# An antibody Fv modelled against a Campylobacter concisus DUF7674 protein

The starting design is an antibody Fv set against the C-terminal end of a DUF7674 family protein from Campylobacter concisus.

Target: MENFANVTVYIFNELSEQDKLEIFDLVEKNIKNDNYVGTAFLTGFIETIQNVSSKEQYKKIEKYFGKETLLIANELIEFLGI

Starting design: VH: DVQLQESGPSLVKPSQTLSLTCSVTGDSLTSDLLSWIRKFPGNRLEYMGYVSRYDRTRYNPSLKSRISITRDTSKNQYYLDLNSVTTEDTATYYCANGGMAYWGQGTLVTVSA VL: DIVLTQSPATLSVTPGNSVSLSCRASQSVGIYLHWYQQKSHESPRLLIKAISQSMSGIPSRFSGSGSGTDFTLSINSVETEDFGMYFCQQTGGFRVTFGGGTKLEIK

Modelled complex:
Amino acid sequence: MENFANVTVYIFNELSEQDKLEIFDLVEKNIKNDNYVGTAFLTGFIETIQNVSSKEQYKKIEKYFGKETLLIANELIEFLGI
Amino acid sequence: DVQLQESGPSLVKPSQTLSLTCSVTGDSLTSDLLSWIRKFPGNRLEYMGYVSRYDRTRYNPSLKSRISITRDTSKNQYYLDLNSVTTEDTATYYCANGGMAYWGQGTLVTVSA
Amino acid sequence: DIVLTQSPATLSVTPGNSVSLSCRASQSVGIYLHWYQQKSHESPRLLIKAISQSMSGIPSRFSGSGSGTDFTLSINSVETEDFGMYFCQQTGGFRVTFGGGTKLEIK
């Protein structure tokens, strides 16, 4: 997940709108799962995006977060102290 | 500004449930998390867990079987329940929010027979 | 768990002198390393988040630095109001952990 998050941020402006929607729809479907897969999306993918993005990049990317993804991502920002 | 105040009993007997309340004033729902932290004698700090304003929780795994953190939005209050306490749970208990930028005054809870 | 080792346990300093407080992690903690001050009879106060980001209202004499496993809180020209306990904290991974603290006291 970490490598996928890094690539997603690095090429974000080059991704099609459909690719962006598909990526974050997949995140939304999995982010709440109380299992290995849900943990990978939260601590592997979302946390990595938050860590490697500039403030400006993150604002652009978070527009594609689903409702649950956005709520959990905001909790994670506060928890990590960043 | 936000202000936090812990309240509850200062003395609890072993095997009982320790129950504390955190009252928050000035909160406009700008913080997503309310955390509980405790400080043992000897200056050791332990993060206990949080509850979010959407009732999502995360607990320290060492406490997971004994801890419950809940809230009542209508009262702007948050609750810590710690089951089956022993004398090793004697500590000063704090609530905090804003990424642990804002802490209450703390309340000393002694667990003693 | 990630163990944070703070040294020294006690640091005696004359006001006006500069000091450095050490926090060493048992494994890399990325940017998720934070510093707190706790004076007698007060709650902890967040000074520095994410290694080096000073919180609003923190005097400029406080600064944080480091990377990987080695981190430092620096206090230039210590003032009498600075005496008390200092804790480092890491928030990454499954468990938040704190260092054992450094007591800053008057020499």

All structures and outcomes here come from computation, and none has been checked by experiment. Numbering runs sequentially along each chain; residues marked heavy or light are the antibody's, and all others are the target's.

The heavy chain lies along a target helix. Heavy R56 forms a salt bridge with E75, heavy S52 hydrogen-bonds to it, and several backbone groups bond to E78. Heavy L33, Y47, Y50 and R58 and light V96 surround F79, while the light chain covers L80 to I82. Each step mutates the current lead, initially this design, and its mutations are kept only if the variant takes the lead.

1. The heavy chain changes from R to Y at position 56 (CDR-H2) and G to A at position 99 (CDR-H3). Predicted affinity falls sharply. No reliable pose emerges, so only the old contacts offer clues. Tyrosine cannot reproduce the arginine's salt bridge to E75, and alanine may disturb the backbone bond to E78.

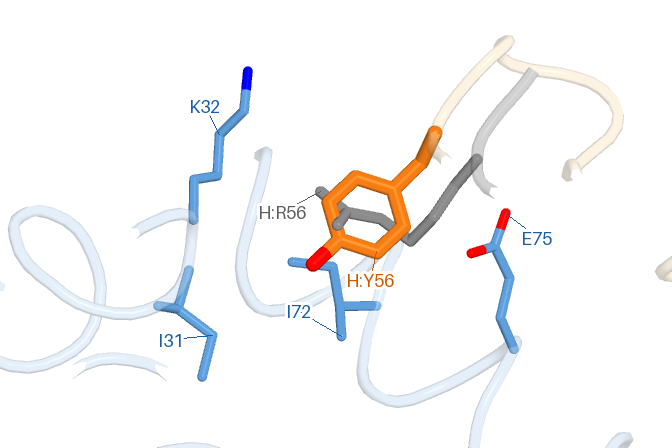
Heavy R to Y at position 56 near target I72 and E75, with the old side chain gray, the new one orange and target residues blue. Here and below, any dashes link polar atoms that lie close in one sampled model; the text follows the consensus of the predictions, so the two can differ.

2. Heavy R to L at position 58 accompanies light Y to W at position 32 and F to L at position 94. The variant is a much poorer predicted binder. Heavy R58 had rested on F79, and light Y32, in CDR-L1, on L80 and I82. Reshaping both may spoil the fit, but the new pose is too uncertain to tell.

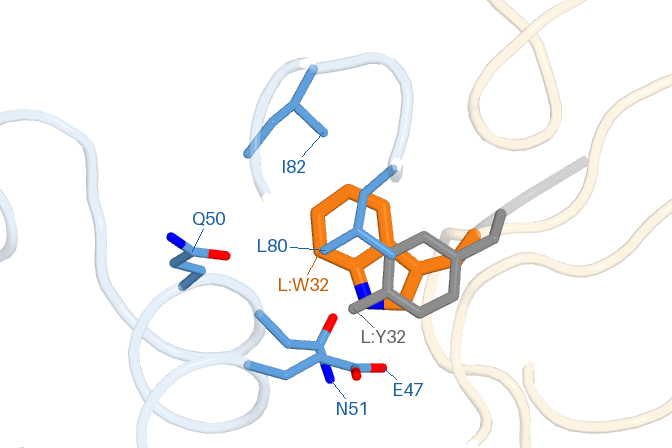
Light Y to W at position 32, with target N51, L80 and I82.

3. Heavy Y to W at position 54 and G to V at position 99 join light T to N at position 91. The design comes out behind in the prediction, with no dependable pose. Branched valine may hinder the backbone's approach to E78, and asparagine is a polar partner for L80, which the threonine both packed against and bonded to.

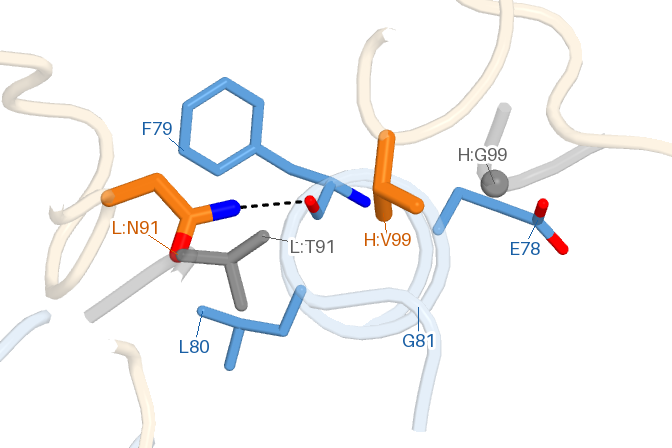
Light T to N at position 91 and heavy G to V at position 99, with target E78 to G81.

4. The mutations are heavy D to L at position 32 and G to S at position 99, with light T to V at position 91. The modelled interface improves, and all three enter the current lead. Leucine removes a negative charge beside E78, and heavy R53 gains a salt bridge to that glutamate. Heavy S99 bonds to the E78 backbone, while light V91 trades a hydrogen bond for packing on both F79 and L80. Less repulsion and better nonpolar contact are plausible causes, though neither is isolated.

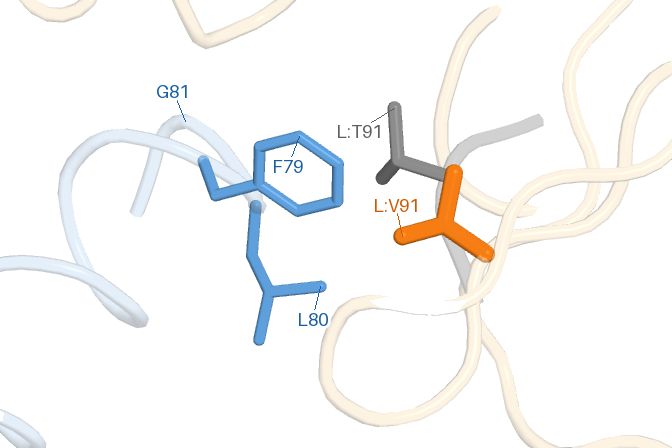
Light T to V at position 91, with target F79, L80 and G81.

5. Three heavy residues change: L to P at position 33, Y to A at position 50 and R to L at position 53. Predicted affinity drops steeply, and the model cannot place the antibody with confidence. Proline lacks the backbone NH that could bond to E78, alanine has no ring to cover F79, and leucine cannot form a salt bridge.

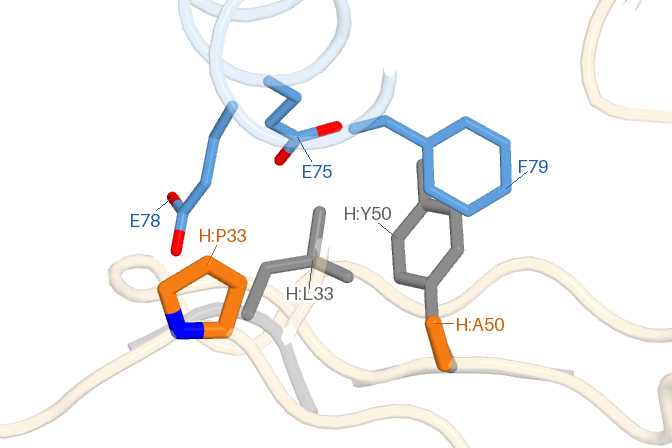
Heavy L to P at position 33 and Y to A at position 50, laid onto the earlier pose beside target E75, E78 and F79.

6. Heavy Y to W at position 54 is paired with light G to I at position 92. This is a much better predicted binder and becomes the current lead. The larger ring in CDR-H2 adds N74 to its contacts with L71 and E75. In CDR-L3, isoleucine packs against T43, which glycine only grazed. Either added surface could account for the gain.

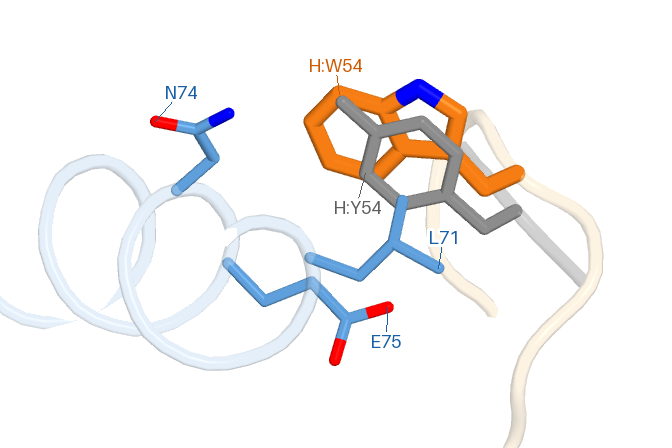
Heavy Y to W at position 54, with target L71, N74 and E75.

7. Heavy W to Y at position 54 comes with light L to F at position 33 and M to V at position 55. Predicted affinity rises, and the current lead takes all three. Tyrosine keeps the tryptophan's packing and adds a hydrogen bond to N74. The two light residues make no lasting target contact, so any contribution is presumably indirect. Since tryptophan proves dispensable, light I92 probably mattered in step 6.

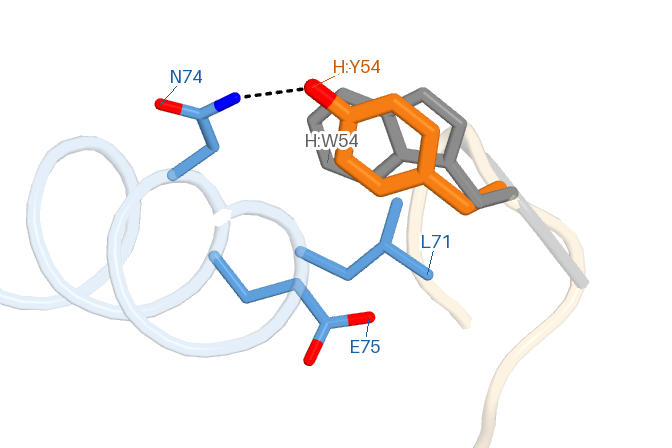
Heavy W to Y at position 54, with target L71, N74 and E75.

8. The heavy chain takes L to T at position 33, S to K at position 52 and Y to A at position 54. The modelled interface deteriorates badly. Lysine gains a salt bridge to E78, but threonine gives up the leucine's packing along E75, E78 and F79, and alanine falls short of the helix. A new charge pair apparently cannot replace so much fitted surface.

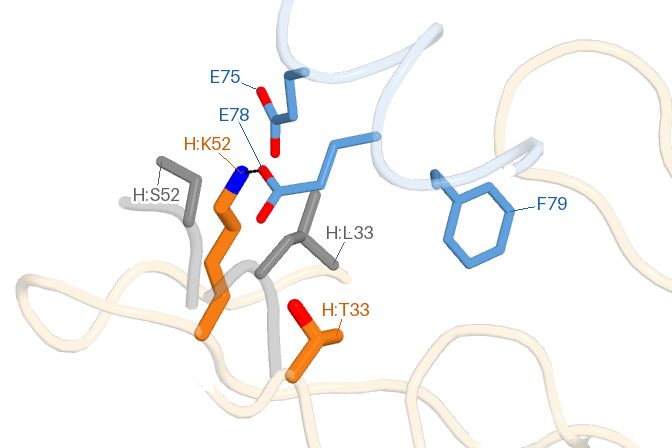
Heavy L to T at position 33 and S to K at position 52, with target E75, E78 and F79.

9. Heavy Y to I at position 50 and R to Y at position 56 are combined with light F to Y at position 94. The variant finishes far behind in the prediction. Isoleucine still meets F79 but cannot bond to E75, and heavy Y56 offers one hydrogen bond in place of salt bridges to E68 and E75. In the lead, light F94 nestles among L42, I72, E75, L76 and F79. Tyrosine retains only the last two, perhaps because its hydroxyl suits this largely nonpolar pocket poorly.

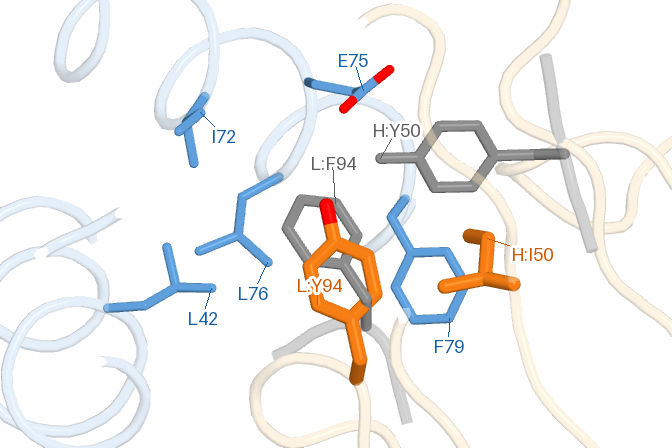
Light F to Y at position 94 and heavy Y to I at position 50, with target L42, I72, E75, L76 and F79.

10. This step makes heavy R to Y at position 53, with light Y to T at position 32 and F to R at position 94. Predicted affinity falls a long way, and no trustworthy pose is found. Likely costs are the salt bridge to E78, the ring spanning N51, L80 and I82, and a charge introduced at the nonpolar pocket.

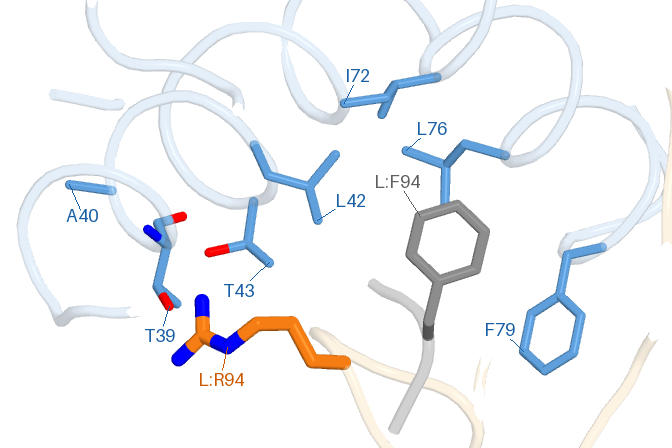
Light F to R at position 94, laid onto the earlier pose near target L42, I72, L76 and F79.

11. Heavy R to T at position 53 and S to N at position 99 accompany light G to S at position 93. A far poorer predicted binder results. Light S93 preserves the backbone bond to E47, and heavy N99 touches G81. Threonine, however, loses the E78 salt bridge, and hydrogen bonds to N74 and N51 disappear elsewhere, suggesting a wider loosening.

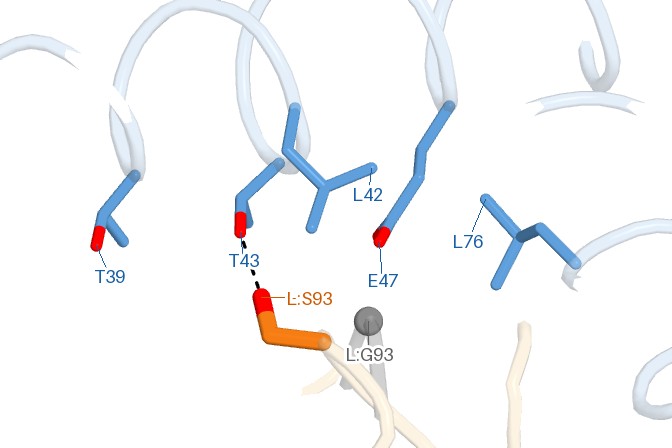
Light G to S at position 93, with target T43 and E47.

12. The changes are heavy R to L at position 53, and light Y to K at position 32 and F to H at position 94. The modelled interface deteriorates markedly. Leucine touches E78 without balancing its charge, and histidine keeps only L42 of the pocket. Lysine pairs with E47 but abandons N51, L80 and I82, again seemingly a poor exchange for aromatic packing.

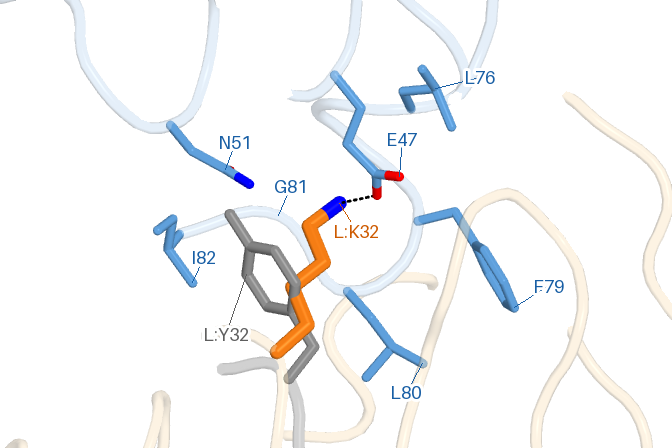
Light Y to K at position 32, with target E47, N51, L80 and I82.

13. Heavy S to N at position 52 is tried with light V to T at position 91 and G to T at position 93. Predicted affinity declines sharply, leaving the pose unresolved. Light T91 returns a hydroxyl to the nonpolar contact with F79 and L80. The other two mutations enlarge small residues that bond to E75 and E47, and may crowd them.

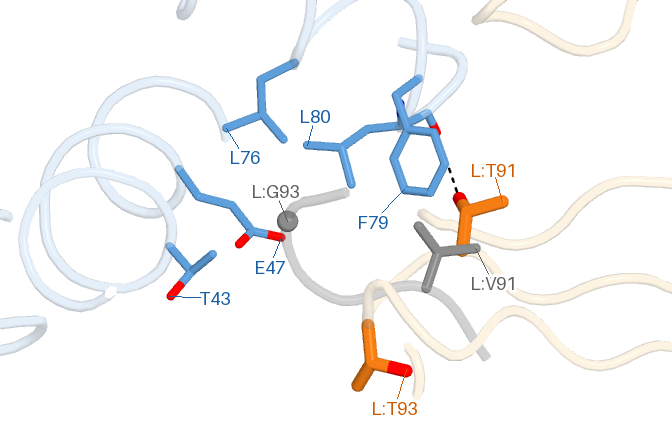
Light V to T at position 91 and G to T at position 93, with target E47, F79 and L80.

14. Heavy S to A at position 35 and Y to V at position 50 go with light I to L at position 92. The design comes out far behind in the prediction. Heavy position 35 had little contact to lose. Valine still touches F79 but forfeits the bond to E75, and leucine slips off T43, hinting that shape matters there as well as hydrophobicity.

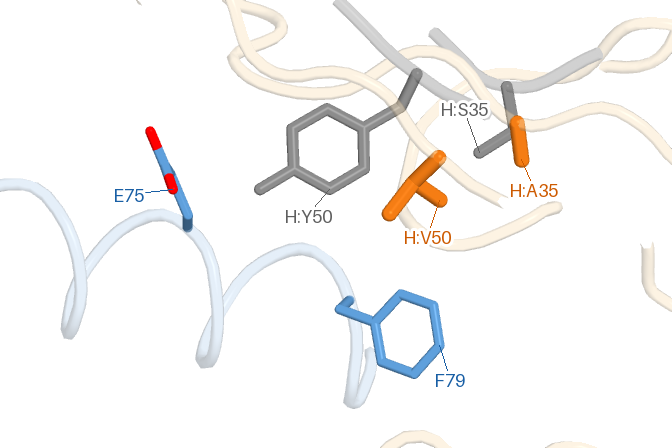
Heavy Y to V at position 50 and S to A at position 35, with target E75 and F79.

15. Heavy S to G at position 99 is coupled with light I to R at position 92. The variant is a considerably poorer predicted binder. Glycine bonds to the E78 backbone, and arginine gains salt bridges to E2 and E47 and a bond to the T43 backbone. Yet the packing on T43 goes, as do the bonds to N74 and N51. The contacts alone do not clearly explain so large a loss.

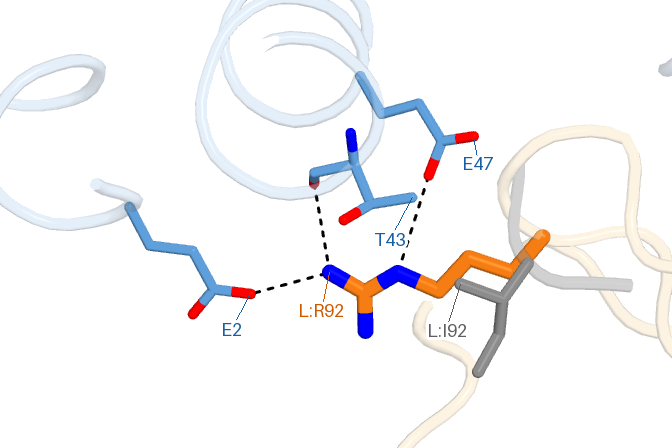
Light I to R at position 92, with target E2, T43 and E47.

16. Heavy R to S at position 58 joins light I to V at position 92 and G to R at position 93. Predicted affinity falls heavily. Heavy R58 had only brushed I72, so the likelier cause lies in CDR-L3. Valine no longer reaches T43, arginine turns toward N33 and T39 without the backbone bond to E47, and light F94 loses L42.

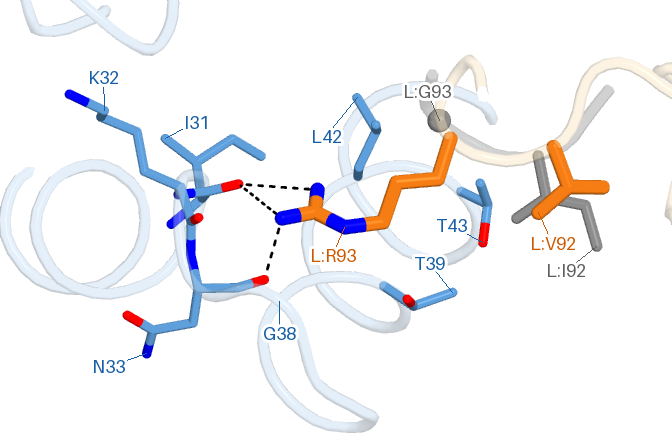
Light G to R at position 93 and I to V at position 92, with the old binder laid onto the new pose near target N33, T39 and T43.

17. Heavy S to T at position 52 and R to L at position 58 are made with light I to L at position 92. The modelled interface deteriorates greatly. The pose shifts, threonine loses the serine's bond to E75, and neither leucine holds the target firmly. Heavy Y50 and L33 also lose their bonds to E75 and E78, so even conservative substitutions seem able to unseat the antibody.

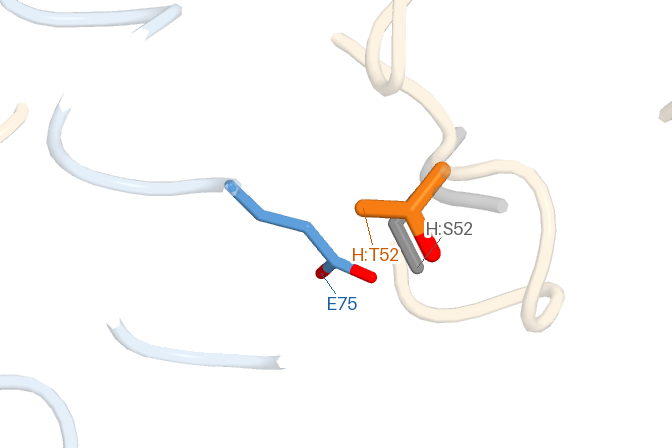
Heavy S to T at position 52, with the old binder laid onto the new pose beside target E75.

The best design is the one from step 7, with a confidently modelled interface and a predicted affinity far above the start. It differs at heavy L32 and S99 and light F33, V55, V91 and I92.

Final design: VH: DVQLQESGPSLVKPSQTLSLTCSVTGDSLTSLLLSWIRKFPGNRLEYMGYVSRYDRTRYNPSLKSRISITRDTSKNQYYLDLNSVTTEDTATYYCANGSMAYWGQGTLVTVSA VL: DIVLTQSPATLSVTPGNSVSLSCRASQSVGIYFHWYQQKSHESPRLLIKAISQSVSGIPSRFSGSGSGTDFTLSINSVETEDFGMYFCQQVIGFRVTFGGGTKLEIK

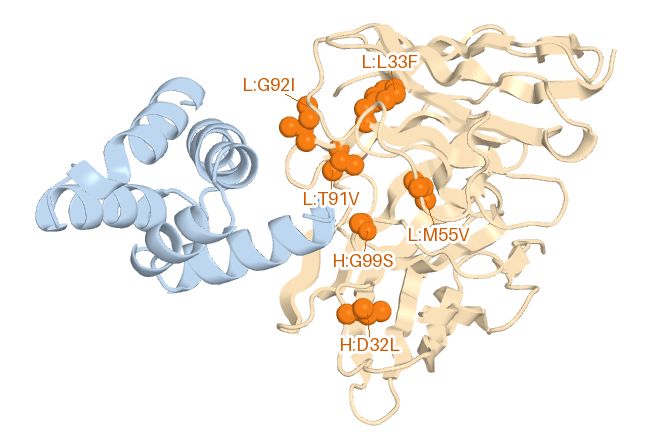
The final complex, with the target pale blue, the binder pale orange and side chains that differ from the start as orange spheres.

The predictions favor a nonpolar enclosure for target F79, built from heavy L33, Y47, Y50 and M100 and light V91, F94 and V96, with the light F94 ring also reaching L42, I72 and L76. Around it they favor partners for the glutamates: heavy R53 for E78, heavy R56 for E68 and E75, and the hydroxyls of heavy Y50 and S52 for E75. At the edges they prefer tyrosines that both pack and hydrogen-bond, heavy Y54 at N74 and light Y32 at N51, along with light I92 against T43 and a small light G93 beside E47.

Because every step changes several residues, these preferences are inferences. The predictions argue against an acid next to E78, polar groups at light positions 91 and 94, added bulk at heavy position 52, removal of heavy R53 or R56, and trading fitted packing for new salt bridges.